Client: The target is a leucine rich repeat protein from Escherichia coli.

Target sequence: MLPTSQLRPSGTFYSNSAETSAGIKSEITPTQIEEARAIGRLYIKDCDIEYLPQLPNEITSVTIENCNNLTTLTGLPVNTQNLSVINCEKLQITDIPSTVKIYILN

Starting nanobody: QVQLQESGGGLVQAGDSLRLSCTTSGSIFSRNGMGWFRQAPGEEREFGASINWGGFTYYADSVKGRFTISRDNAKNTVYLQMNSLKAEDTAVYYCAAFGGIDPDGRIEDDYWGQGTQVTVSS

Here is the predicted structure of the unmutated complex.
């Protein structure tokens, strides 16, 4: 039997999500960014941020879900390989390098 | 399914060193990184160390300076060198592979090994 983690949102065991069960987060904390650097993945869910902070280059996979106030991705790391956008109706996906594999799920 | 196989655990005395290994099949199934977690009896699983695809390492404060994580991509193997072991390091150590993005754009689940026991006697 595979062990489980109490900090595992949406099937992950190391949380780097801006998600809570109680409500919508308004920021991505420095601690969350350092955790994302450690695993190379940032997952933002149910967050009302309007823009991404400048993200470290060690983050190569970014997933953004249900972030209704986010409009641009100017903070996306230059080494990004995968970008998944799930239900982000205001987000304009422009000026992203062609080397990034982009998934849009609405 | 991808399998993670840990090895290198055992019984040692305080101050000793051990090197844990974690070998994967299917190579690079996680493009985001690999890590080691540990769980002592009666406690929650805790983060120990990780290494991402680009080689960046991250350590819990309790092991920083004593443990070193590294990876050999040609062998699909992650190592945890544990020096200056303490009784408090006694735990089952689990290797983990952090899930990436599957071809449909969904976040994959993380994968876990079965764990290897490390016991440090005082």

Consultant: Every structure and outcome we discuss is computed rather than measured.

Client: The first step makes the binder replacements N32D, P103T and D110G, numbered sequentially along the chain. N32 in CDR1 grazes target I39, while in CDR3, P103 brushes target Y103 and D110 forms a salt bridge with target R41. What happens?

Consultant: The variant ranks worse, and the calculation cannot place it reliably on the target. Glycine cannot pair with the charge of R41, a plausible cost, though the other replacements may contribute.

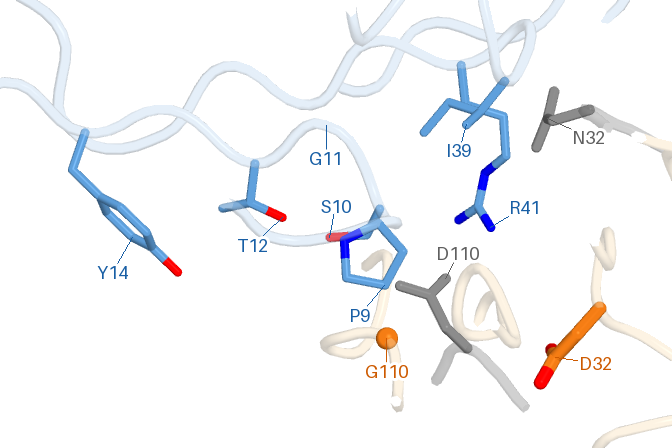
D110G and N32D near target Y14, I39 and R41, with old side chains gray, new ones orange and target residues blue. These views use one predicted model apiece and draw its polar contacts as dashes; the text follows the consensus of the predictions, so the two can differ.

Client: What about F56Y? This CDR2 phenylalanine rests against target R37, A38 and E58.

Consultant: The predicted effect is negative, and no clear binding arrangement emerges. Tyrosine adds only a hydroxyl, so the site may lack room or a partner for a polar tip on the ring.

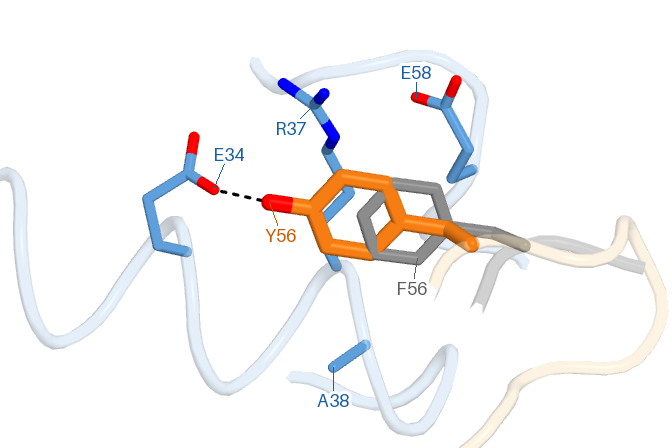
F56Y beside target R37, A38 and E58.

Client: Next come S50K, I51M and G99E. The two CDR2 residues just reach target A38, and G99 in CDR3 hydrogen-bonds through its backbone to target R41.

Consultant: These are strongly disfavored by the calculation, with no dependable pose. Long, charged side chains replace small residues at 50 and 99, so crowding is a possible cause. We stay with the starting design.

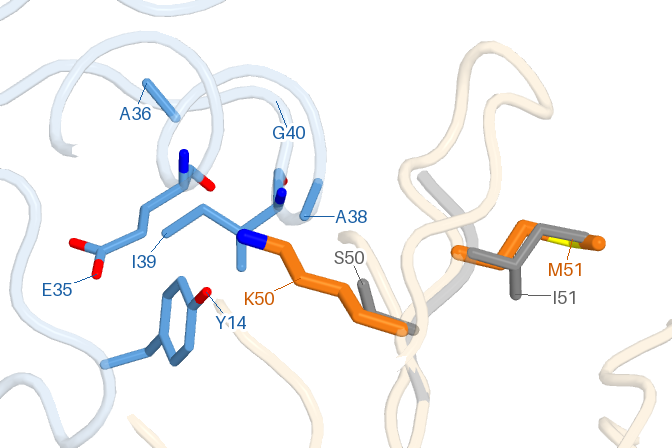
S50K and I51M, overlaid on the earlier design's pose, near target A38, I39 and G40.

Client: And R31G, D102S and I107V? R31 in CDR1 skims target Q81. In CDR3, D102 skims target Y103, and I107 sits against target Y43 and T63.

Consultant: The modelled interaction gets weaker, and the binder's placement is uncertain. Valine may be too short to cover Y43 well, but its effect cannot be separated from the other two.

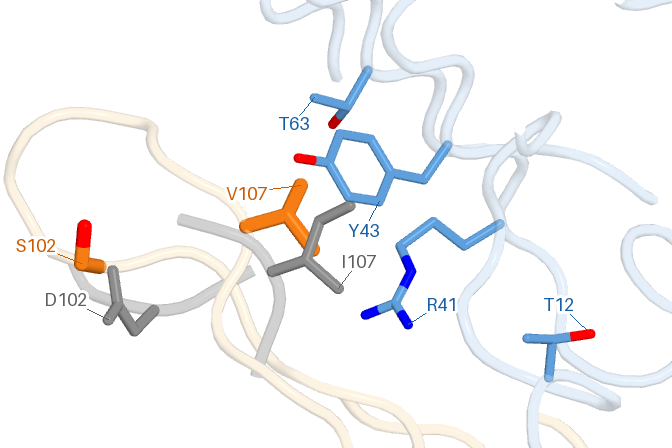
I107V and D102S, with target R41, Y43 and T63.

Client: Suppose we make Y58T alone. This CDR2 tyrosine leans on target A38.

Consultant: It ranks worse than the starting design and yields no trustworthy pose. In this setting, the ring may provide support that a short threonine cannot.

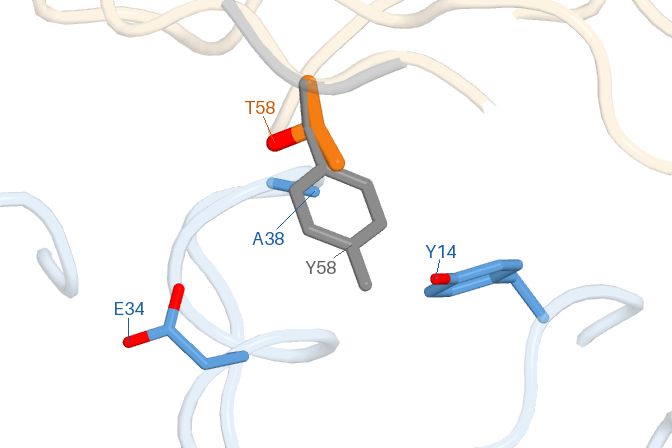
Y58T, overlaid on the earlier design's pose, near target Y14, E34 and A38.

Client: How about G99P, E108L and D110S, all in CDR3? G99 and D110 both hold target R41, while E108 has no lasting contact.

Consultant: The predicted effect is strongly negative, with no settled complex. Proline restricts the backbone and has no amide hydrogen, and serine has no charge, so both links to R41 are probably at risk.

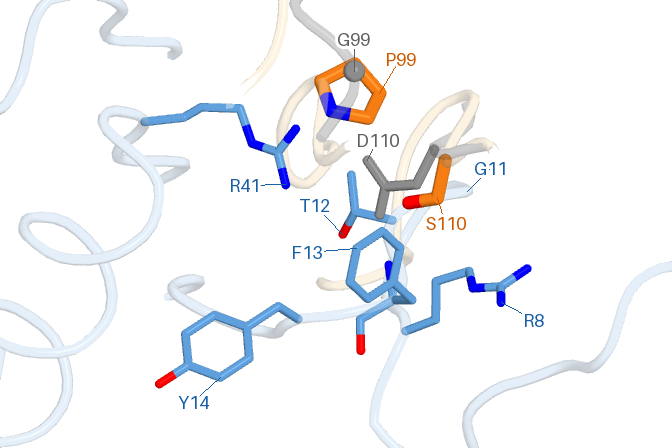
D110S and G99P, overlaid on the earlier design's pose, near target Y14 and R41.

Client: Now R31I, N52T and I107L. R31 is at the edge of target Q81, and I107 lies on target Y43 and T63. N52 in CDR2 hydrogen-bonds to the backbone of target R37 and rests on target E58.

Consultant: The calculation strongly favors this, making it the best design so far, and all three replacements carry forward. The binder shifts position. L107 now lies against R41 and Y43, T52 lightly brushes the target from R37 to G40, and I31 has no persistent contact. Binder W53 leaves target T60, and binder F56 leaves A38. Leucine's shape may suit the arginine stem and tyrosine ring, but the contacts alone don't explain so large a gain, or say which replacement provides it.

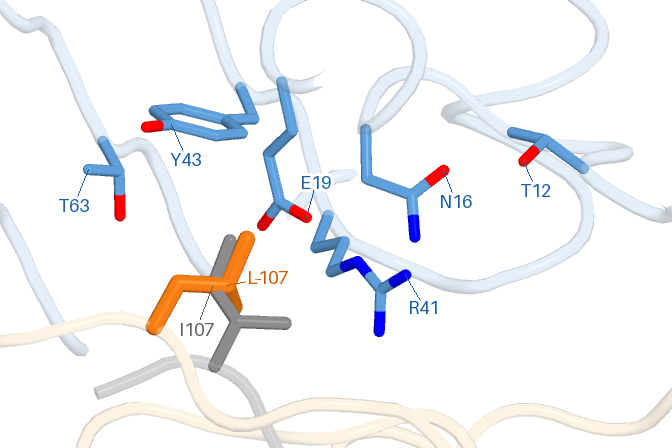
I107L beside target R41, Y43 and T63.

Client: From that design, what does N32G do? N32 now rests against target R41.

Consultant: The modelled interaction weakens. The pose moves, and G32 makes only glancing contact with target I39 and G40. Removing the side chain likely takes away support for R41, and may loosen CDR1.

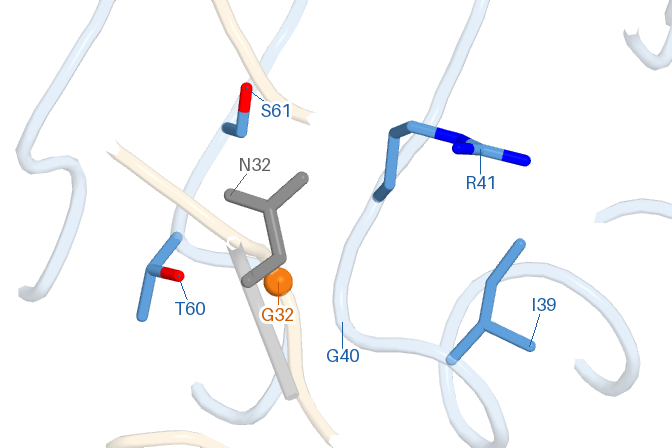
N32G near target I39, G40 and R41.

Client: Take T52S, R106L and D110Y. T52 brushes target R37 to G40, R106 in CDR3 lies against target L105, and D110 pairs with target R41.

Consultant: That ranks far worse, and no convincing pose is found. Losing the salt bridge for a bulky neutral ring is one suspect, though the loss of threonine's methyl or arginine's long chain could also matter.

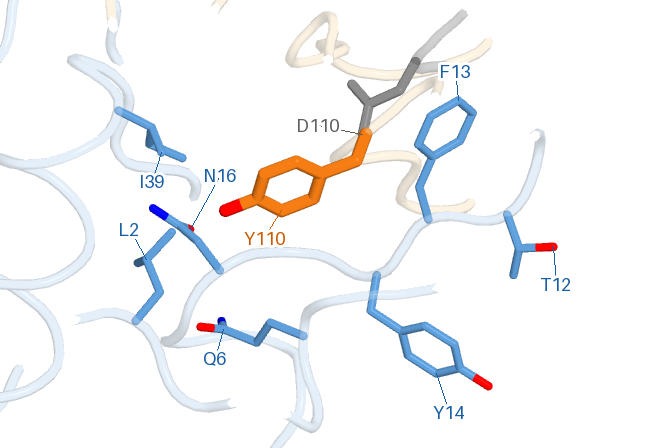
D110Y near target F13, Y14 and I39.

Client: What about Y58T on the best design so far? Y58 still contacts target A38.

Consultant: This time the predicted effect is positive, and T58 is kept in the new best design so far. The pose adjusts, and threonine maintains the contact with A38. The same replacement was disfavored in the starting design, so its value depends on the changes at 31, 52 and 107. Perhaps the repositioned binder sits more comfortably with a small residue here.

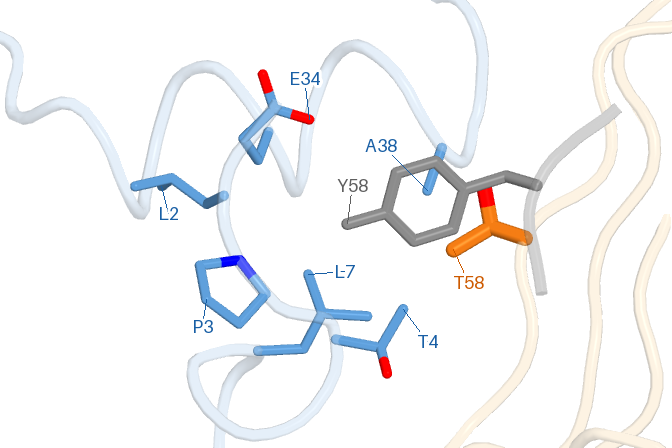
Y58T near target L7, E34 and A38.

Client: Next are F56L, G99K and D110N. F56 lies against target R37 and E58, and G99 and D110 still hold target R41.

Consultant: The modelled interaction gets much weaker, with no reliable placement. Lysine brings positive charge near R41 just as asparagine removes a negative one, and leucine lacks the flat ring. Any of these could be responsible.

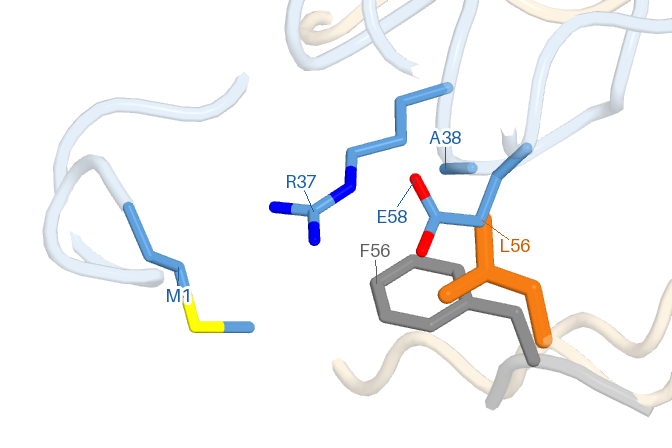
F56L, overlaid on the earlier design's pose, near target R37, A38 and E58.

Client: And N32Q, T58F and D104F? N32 contacts target R41, T58 contacts target A38, and D104 in CDR3 grazes target Y103 and L105.

Consultant: The combination is disfavored by the calculation, despite forming new contacts. In a shifted pose, Q32 touches target R41 and S61 and hydrogen-bonds to T60. F58 spreads over target R37, A38 and E58, while F104 still only grazes its neighbors. Binder F56 loses R37, so the new ring may be displacing a useful contact, although no replacement is isolated here.

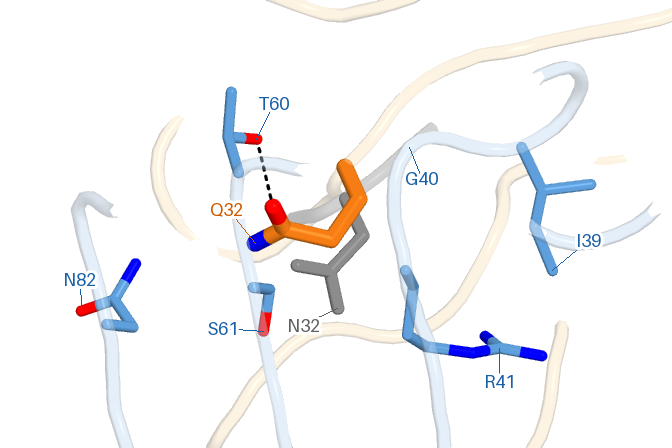
N32Q among target R41, T60 and S61.

Client: What does F56K do alone, where the ring meets target R37 and E58?

Consultant: It ranks far worse, and the complex is left undefined. Lysine could in principle pair with E58, but it would also be near the positive R37. Together with F56Y, this suggests that the site prefers a flat, nonpolar ring against the stems of those charged residues.

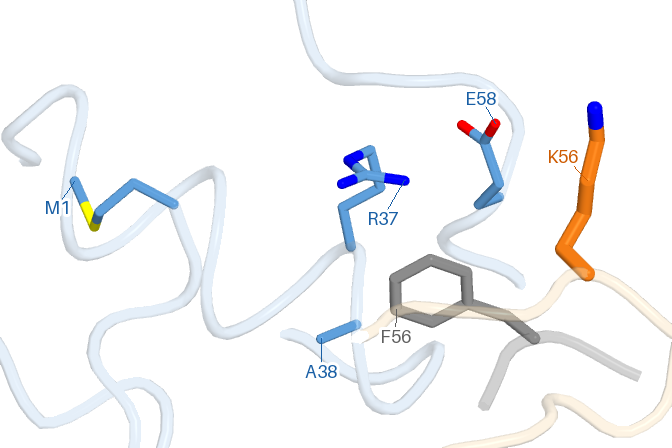
F56K beside target R37, A38 and E58.

Client: How does F98L fare? This CDR3 ring sits on target I39.

Consultant: The predicted effect is large and negative, with no credible pose. Leucine is also hydrophobic, so the size and shape of the ring probably matter, either for covering I39 or for bracing CDR3.

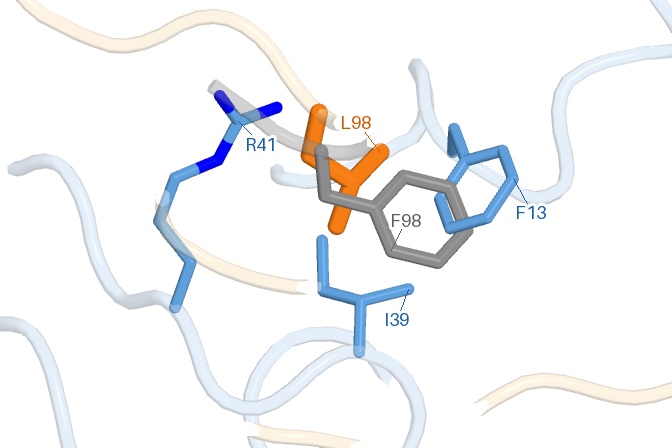
F98L near target F13, I39 and R41.

Client: Consider T52N, which restores the starting residue. In the best design so far, T52 nestles against target I39.

Consultant: The calculation strongly disfavors it. The binder moves, N52 only skims target I39, G40 and E58, and binder I101 loses contact with target S84. The original hydrogen bond to R37 does not return. This isolates threonine as important in the present design, probably because its methyl suits I39 better than a polar amide does.

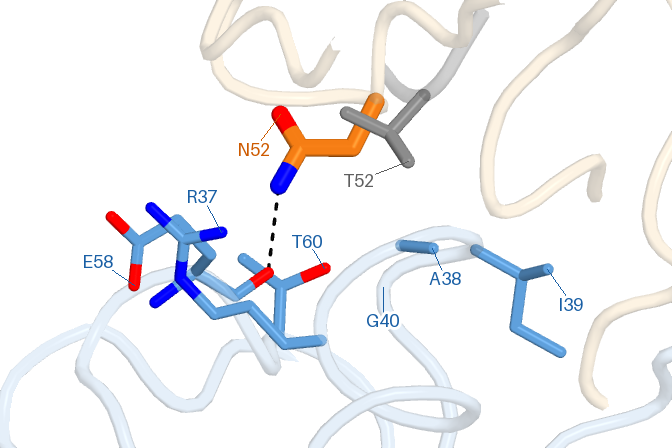
T52N near target I39, G40 and E58.

Client: And S30A, T52N and G105L together? S30 in CDR1 has no regular contact, T52 lies on target I39, and G105 in CDR3 hydrogen-bonds through its backbone to target S84.

Consultant: The modelled interaction is much weaker, and no pose can be assigned with confidence. T52N is already costly alone. Leucine might also disturb the backbone bond to S84, but this step cannot show that.

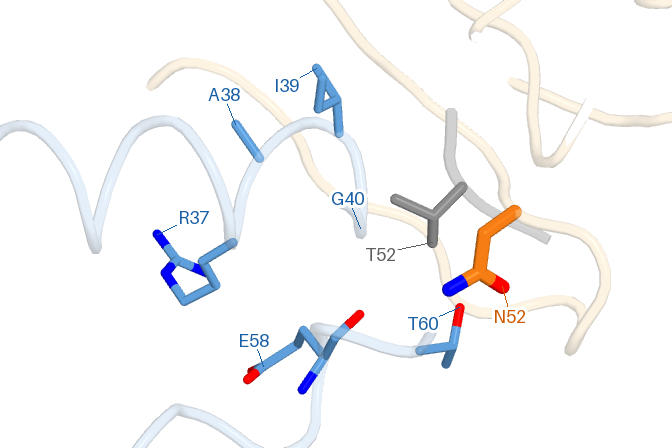
T52N near target R37, I39 and G40.

Client: Which design is best overall?

Consultant: The one carrying R31I, N52T, Y58T and I107L. It ranks far better than the start, with moderate confidence in its predicted interface.

Its sequence: QVQLQESGGGLVQAGDSLRLSCTTSGSIFSINGMGWFRQAPGEEREFGASITWGGFTTYADSVKGRFTISRDNAKNTVYLQMNSLKAEDTAVYYCAAFGGIDPDGRLEDDYWGQGTQVTVSS

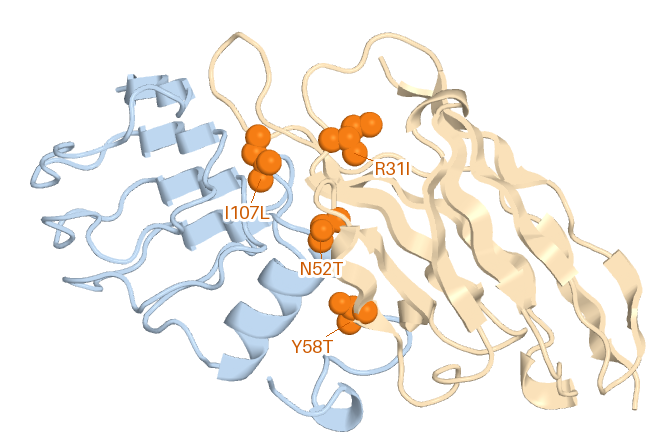
The whole final complex, with the target pale blue, the binder pale orange and side chains that differ from the start as orange spheres.

Client: So what does this target want from a binder?

Consultant: The predictions favor a binder that surrounds target R41, with a salt bridge from D110, a backbone hydrogen bond from G99, and side-chain contact from N32 and L107, which also covers target Y43. Along the target's R37 to I39 helix, they favor phenylalanine at binder 56 and 98 and threonine at 52. Threonine at 58 is favored only after the changes at 31, 52 and 107. These four preferences have support from single replacements, as does asparagine over glycine at 32.

Further modelled contacts come from binder I101 on target N82, S84 and Y103, the G105 backbone on target S84, and R106 on target L105. Binder F47 meets target L7, and S50 bonds to the backbone of target A38. Their individual importance is untested.

The predictions argue against a polar or charged side chain at 56, leucine at 98, and a return to asparagine at 52. Every variant that replaces G99, G105 or D110 also ranks worse, though always with other replacements alongside. On this surface, the calculation appears to favor closely fitting side chains and an intact hold on R41 over extra bulk.